# Swaps in a minibinder against a WYL domain-containing protein

The target was a WYL domain-containing protein from Bacillota.

Target sequence: MLRVSNQKDNNDDIKIKRLYADDVGICGKVIIIQNAMNKNVNVKIRYNSKQEILNKEIPPVKIVKFIDKNLFYLISIENGELAYYRINRIIDIKLTKTKSIVSDEDLKLLDIFDYGYHICNRH

Starting binder sequence: SSSAEKAARIAYLRQRFLSLYAQAQEIAASGSGAAARRIIDELYFQMMEVQNEIRSLKQEMQEEEEAQQ

Backbone model:
């Protein structure tokens, strides 16, 4: 039996648009990333890195927030290495239908964040 | 910057990453609370920036190698 209500989500979407209408789409980008991680699919990003705009399709594996800096990072694993993208430097992000393929061995790279649950936003 | 200079920079950055991680682990093992968390957060922020610079340098070296083919 399905008992999912969508009314709260609809109201949250309206409030998010109003709060970030101008120059900060971080909340919308985080939602897209969370959806991609939940569905285990890649995202396509256009990313402002130093002097170069990168166009990449990447597997999202974690979001990290630095509390005092109010900075969000999208964590990916690419070619057996951790990759870190500041979400405020992501120009565009799109959900894809391509399954994220990250080996169980490579996912162990996230172990550096184990005691870092104190690094991510927690109570 | 030459390819040799980039390789030397990468080697330095790898050592810096390991040093930052060791410092974070030491603080996590010896303390808790808001002050320890803030120091660990700063160390991880620096680690992430270091790793990004390593990956950028590796990409530049790869592109230079391909351009010479």
């Amino acid at each position: 039996m399905l008992r999912v209500s969508n009314q709260k989500d609809n109201n949250d979407d309206i409030k998010i648009k109003r709060l970030y209408a101008d120059d900060v789409g971080i909340c919308g980008k985080v939602i897209i990333i969370q959806n991609a991680m939940n569905k285990n699919v890649n995202v396509k990003i256009r990313y402002n890195s130093k002097q170069e705009i990168l166009n990449k399709e990447i597997p999202p594996v974690k979001i990290v927030k630095f509390i005092d800096k109010n900075l969000f990072y999208l964590i990916s694993i690419e070619n057996g290495e951790l990759a870190y993208y500041r979400i405020n430097r992501i120009i565009d992000i799109k959900l894809t239908k391509t399954k994220s393929i990250v080996s169980d061995e490579d996912l162990k790279l996230l172990d550096i964040f184990d005691y870092g649950y104190h690094i991510c936003n927690r109570h | 910057s030459s390819s040799a200079e980039k390789a030397a920079r990468i080697a330095y950055l790898r050592q810096r990453f390991l040093s930052l991680y060791a410092q974070a682990q030491e603080i996590a093992a010896s303390g808790s609370g808001a002050a320890a968390r803030r120091i660990i957060d700063e160390l991880y922020f620096q680690m992430m920036e270091v790793q990004n610079e390593i990956r950028s340098l590796k990409q530049e070296m790869q592109e230079e190698e391909e351009a010479q083919q």

All structures and binding outcomes here are computed predictions, with no affinity measurements behind them.

1. The first mutant combined M48R and N52D in the binder's second helix, and the modelled interface deteriorated sharply relative to the starting design. Binder M48 had lain against target V64, F66, Y73, Y84 and F113, while N52 had hydrogen-bonded to the backbone of target Y84. The mutant could not be placed on the target with confidence. A charged arginine probably suited that hydrophobic patch poorly, but aspartate also lacks asparagine's hydrogen-bond donor, so either swap could have been responsible. The starting design remained the running best.

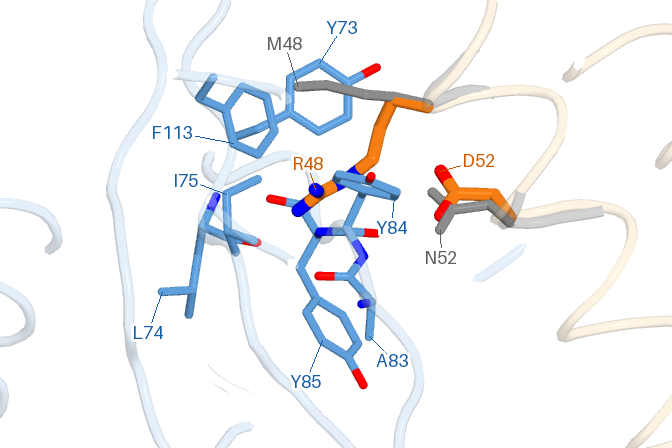
M48R and N52D laid onto the earlier design's pose near target Y73, Y84 and F113, with old side chains in gray, new ones in orange and target residues in blue. Only one of the repeated predictions is pictured each time, with dashes for its possible hydrogen bonds; the discussion ignores those that don't recur across predictions.

2. E49D and E63D shortened two glutamates in the second helix, and together left predicted binding about the same. Binder E49 had made a hydrogen bond to target Y73 and a salt bridge to R86, and E63 had sat near the like-charged target E52. Neither aspartate kept a steady contact. Elsewhere, binder M48 lost target V64 and F113, while binder I40 picked up target Y117 and binder K58 packed against target E81. Either the lost contacts mattered little or the gains offset them. Neither swap was kept.

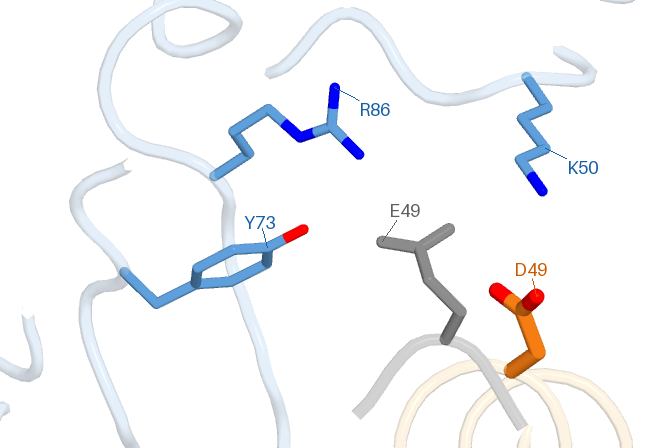
E49D with target K50, Y73 and R86.

3. Y44H, midway along the second helix, was predicted to improve binding greatly. The tyrosine had packed against target F66, I112, F113 and Y115 and hydrogen-bonded to the backbone of I112, whereas the histidine lay against F113 alone. Binder R14 gained a salt bridge to target E81, and binder S32 and I40 reached target Y117 and Y115, respectively. Against that, binder M48 lost target V64 and F113, and binder E49 lost its hydrogen bond to target Y73. The local contacts did not explain the gain, though a smaller ring may have let the helices settle better on the target. This mutant became the running best.

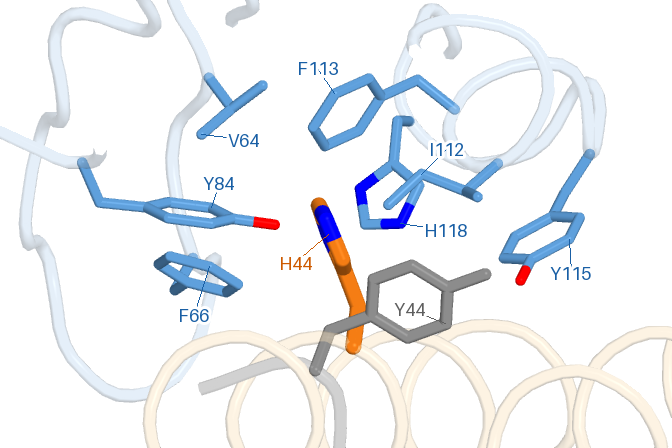
Y44H among target F66, I112, F113 and Y115.

4. With R55H, farther along the second helix, the binder was much less likely to bind, by the model. The arginine had formed a salt bridge with target E78 and rested on A83, despite the positive target K56 nearby. With histidine there was no reliable docked structure. Being shorter and mostly uncharged, it was presumably unable to replace the pairing with E78. The running best kept R55.

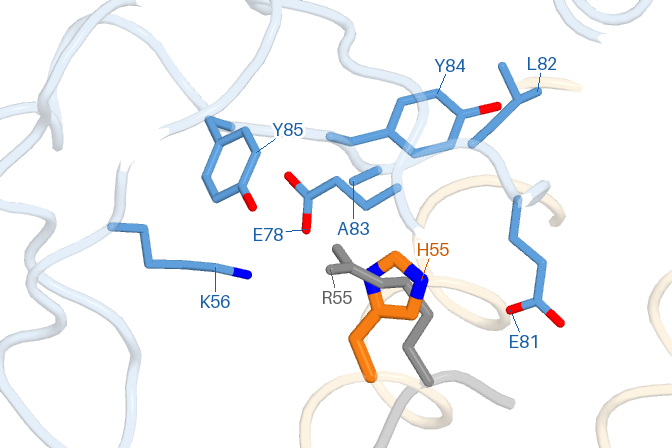
R55H near target K56, E78, E81 and A83.

5. H44E and R55D put two acids into the second helix, and the predicted effect was strongly negative. Binder H44 had touched target F113, and R55 had paired with target E78; the mutant had no well-defined binding position. Aspartate at 55 would have faced the acidic E78 and E81, while glutamate at 44 would have brought charge onto a hydrophobic surface. Since R55H alone had already been very damaging in the model, the result said little about H44E itself. Both swaps were dropped.

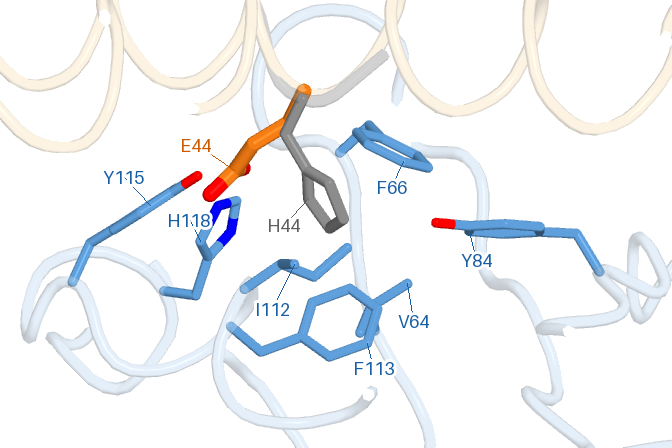
H44E laid onto the earlier design's pose, near target F66, I112 and F113.

6. D41A, a turn before H44 on the second helix, was expected to hurt binding badly. In the running best, the aspartate had packed against target F66 and I67 and hydrogen-bonded to the backbone of I67. The model found no convincing placement for the alanine mutant. A carboxylate can accept a hydrogen bond from an exposed backbone amide and a methyl group cannot, which suggested that this polar contact helped anchor the helix. The swap was discarded.

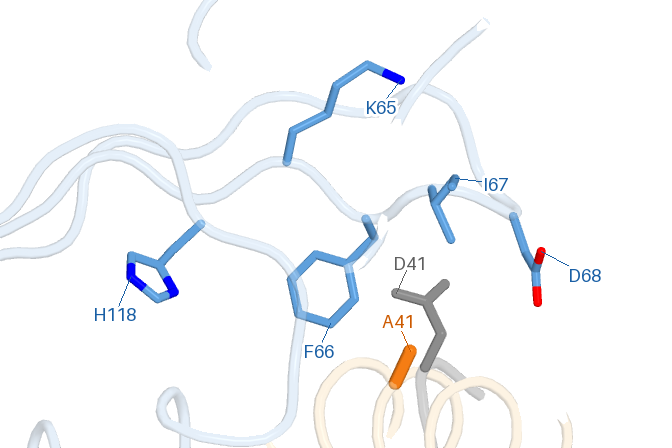
D41A beside target F66, I67 and D68.

7. R38Q, near the start of the second helix, had no clear effect on predicted binding. The arginine had packed against target D68 and formed a salt bridge with it, whereas the neutral glutamine only grazed that residue. Binder A28 and S32 also lost their contacts with target Y117. The charge pair therefore seemed dispensable, perhaps because water competes well for such exposed groups. The running best retained R38.

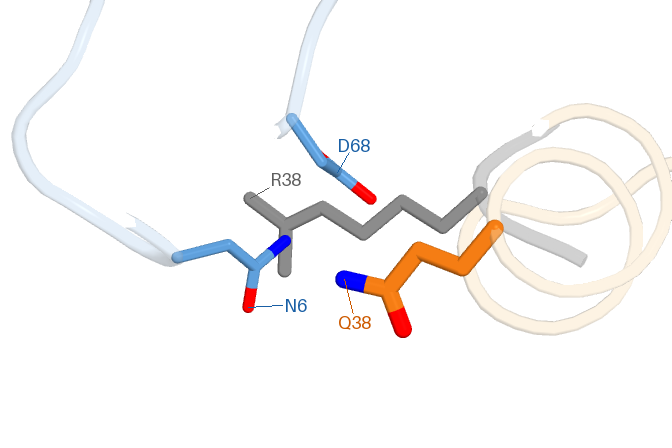
R38Q with target N6 and D68.

8. The next mutant carried R14Q in the first helix and M48Q in the second, and it was predicted to impair binding severely. Binder R14 had made a salt bridge to target E81, and M48 had nestled against target F66, Y73 and Y84. How the mutant would dock was left uncertain. Glutamine is close to methionine in size, but its polar amide would be costly to bury among aromatic rings. That reading also fitted the mutant containing M48R, although neither tested position 48 alone, and removing the charge at 14 may have contributed here. Neither swap was carried forward.

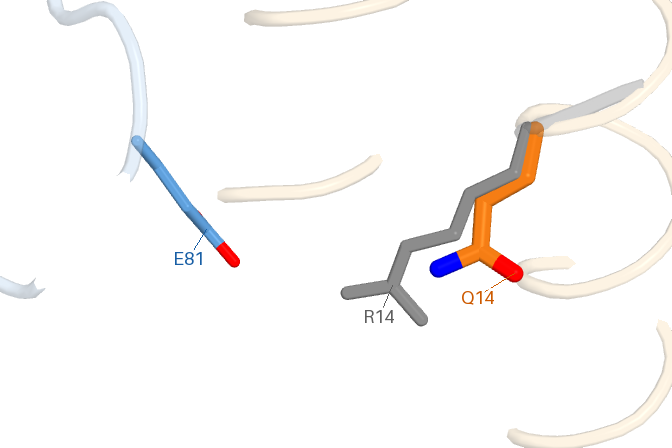
R14Q laid onto the earlier design's pose, with target E81.

9. D41E lengthened the acidic side chain in the second helix, and the modelled interface improved. Like the aspartate, the glutamate packed against target I67 and hydrogen-bonded to its backbone, though it did not keep the contact with F66. Binder A28 and S32 lost target Y117, and binder H44 came off target F113, so added packing did not account for the gain. Taken with D41A, the result suggested that the position needed a hydrogen-bond acceptor, and that a longer one reached the backbone more comfortably. This mutant became the running best.

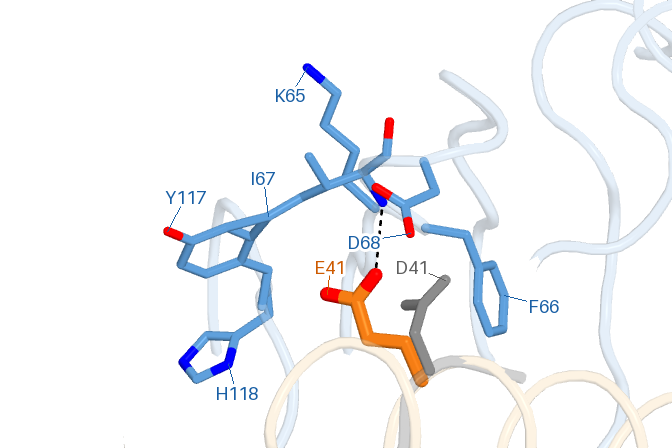
D41E near target F66, I67, D68 and H118.

10. For H44Q in the second helix, the predicted effect was negative and large. In the running best, the histidine had hydrogen-bonded to the backbone of target I112. Glutamine kept that bond and also packed against F113, while binder Q51 lost its hydrogen bond to the backbone of target L82. These changes hardly explained so large a drop. With tyrosine also having fared worse, one possibility was that the site preferred a compact, rigid ring to either a bulkier ring or a flexible chain. H44 stayed.

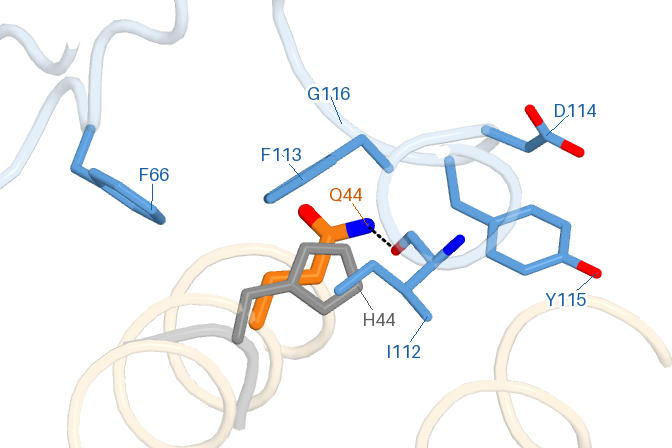
H44Q near target F66, I112, F113 and Y115.

11. A24L in the first helix and N52I in the second together made the binder less likely to bind, by the model. Binder A24 had made no lasting contact, and the leucine reached target Y115, as did its neighbour Q25. Binder N52 had only brushed target Y84, and the isoleucine packed against it. Binder Q51 gained a hydrogen bond to target Y84 but lost the one to the backbone of L82. The extra hydrophobic contact was thus not enough. The branched isoleucine may have disturbed the adjacent Q51, but the swaps were not separated, and the running best was unchanged.

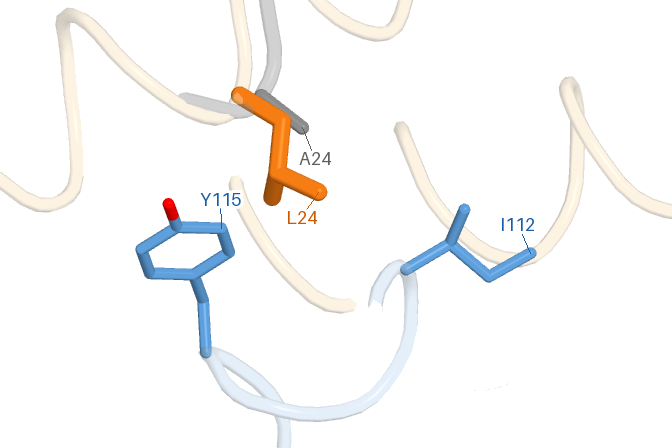
A24L with target I112 and Y115.

12. R55K kept the positive charge at this second-helix position, and was predicted to impair binding heavily. Lysine still rested on target A83 and no longer sat close to K56, but the salt bridge to E78 was gone. A new contact between binder Q25 and target Y115 did not compensate. Charge alone was evidently insufficient. Together with the histidine and aspartate mutants, this pointed to a need for arginine's reach and its broad guanidinium group to engage E78. The swap was not kept.

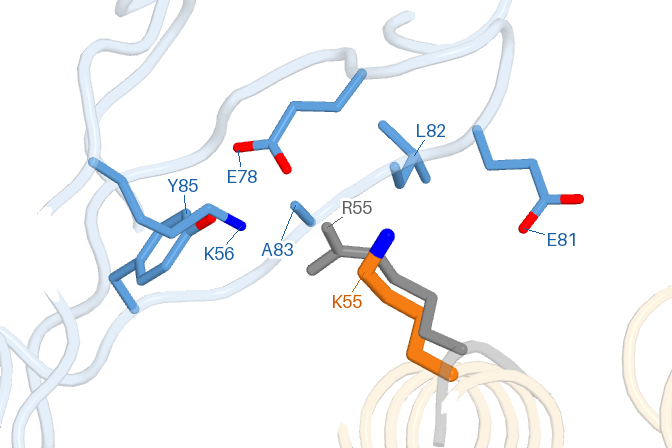
R55K near target K56, E78 and A83.

13. S30Q, at the end of the first helix, left the modelled interface essentially unchanged. Neither the serine nor the glutamine made a persistent contact with the target. Exchanging one polar side chain for another away from the interface presumably offered little to gain or lose. The running best kept its serine.

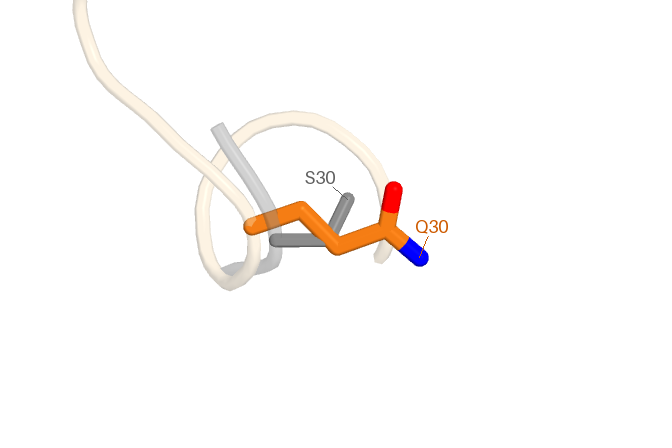
S30Q, with no target residue close enough to be drawn.

14. A24L in the first helix was next paired with F45Y in the second, and the combination was expected to help binding. The leucine again covered target Y115, which the alanine had not reached. Binder F45 had packed against target F66, K69 and L71; the tyrosine kept F66 and K69, with no hydrogen bond evident for its hydroxyl. Binder Q25 also gained target Y115, and binder H44 regained target F113. Fuller packing around these target aromatics was a plausible reason for the gain. However, A24L had also been part of the less favourable mutant with N52I, and neither swap here was tested alone, so the credit belonged to the pair. Both entered the running best.

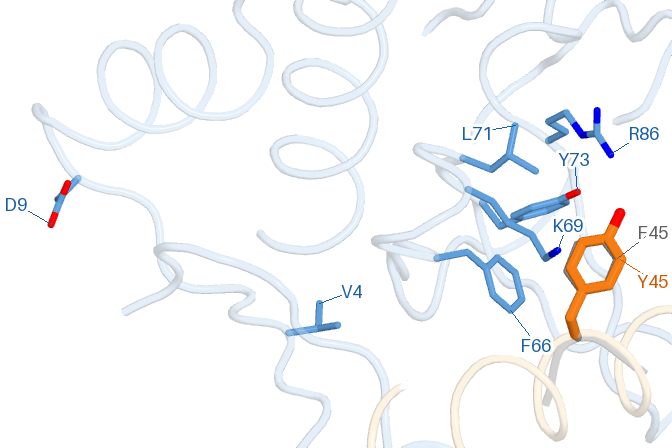
F45Y near target F66, K69, L71 and Y73.

15. With M47Y in the second helix, the modelled interface deteriorated drastically. The methionine had lain against target I112, and the tyrosine mutant gave no trustworthy complex. A flexible methionine can adapt to a narrow gap, whereas a rigid aromatic ring may have been too bulky for the space near target L82, Y84 and I112. The running best kept M47.

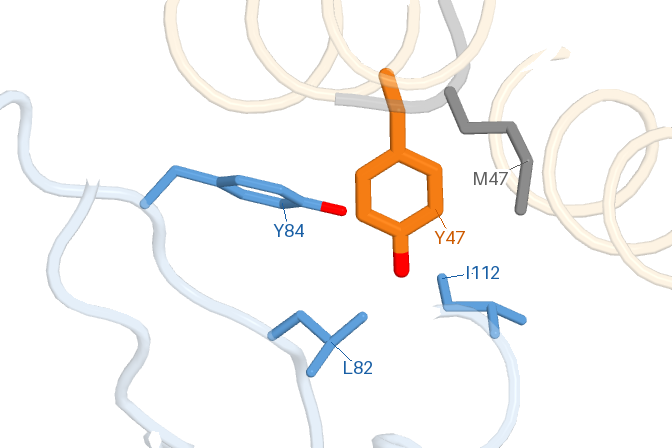
M47Y with target L82, Y84 and I112.

16. H44Q was tried again in the second helix, now alongside L24 and Y45, and was expected to hurt binding, plainly though less than before. Glutamine preserved the hydrogen bond to the backbone of target I112 and the packing on F113, but lost the histidine's packing on I112. Binder R14 and Q51 both let go of target E81, and binder Q25 left target Y115, although Q51 gained a hydrogen bond to target Y84. The repeated setback suggested that the histidine ring helped seat the whole binder, beyond supplying a hydrogen bond. The swap was dropped.

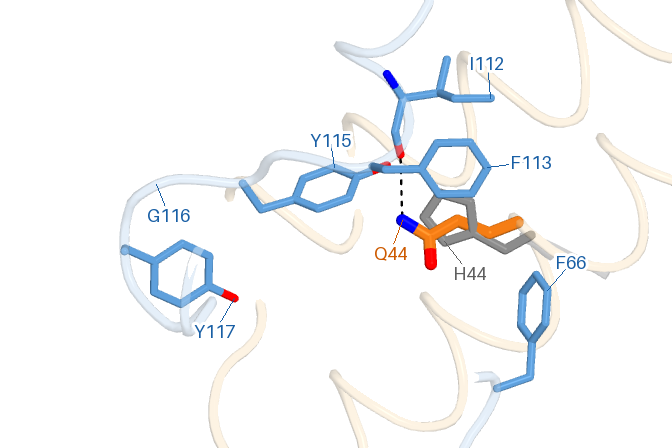
H44Q among target I112, F113, Y115 and G116.

The best design overall was mutant 14, which carried A24L, D41E, Y44H and F45Y. It had a confidently modelled interface and was much more likely to bind than the starting design, by the model.

Final binder sequence: SSSAEKAARIAYLRQRFLSLYAQLQEIAASGSGAAARRIIEELHYQMMEVQNEIRSLKQEMQEEEEAQQ

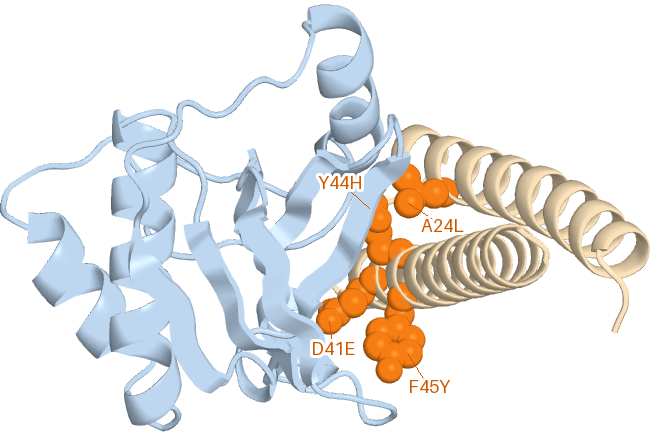
The whole final complex, with the target in pale blue, the binder in pale orange and the side chains that differ from the start as orange spheres.

The predictions favoured a binder whose second helix laid hydrophobic side chains across the target's aromatic surface, with polar anchors on either side. The clearest preferences were glutamate at binder 41 for the backbone of target I67, histidine at 44 for target I112 and F113, and arginine at 55 for target E78. Between them, methionine at 47 suited target I112, and methionine at 48 appeared to suit target F66, Y73 and Y84. Leucine at 24, on target Y115, and tyrosine at 45, on target F66 and K69, were favoured as a pair. Binder R14 and Q51 also engaged target E81, though their own contributions were not isolated.

The predictions argued against removing the acceptor at binder 41, using tyrosine or glutamine at 44, placing a large ring at 47, or replacing R55, even with lysine. Polar or charged residues at 48 and replacements for N52 also looked risky, but were only seen in combination with other swaps. The changes tried at binder 30, 38, 49 and 63 made little predicted difference.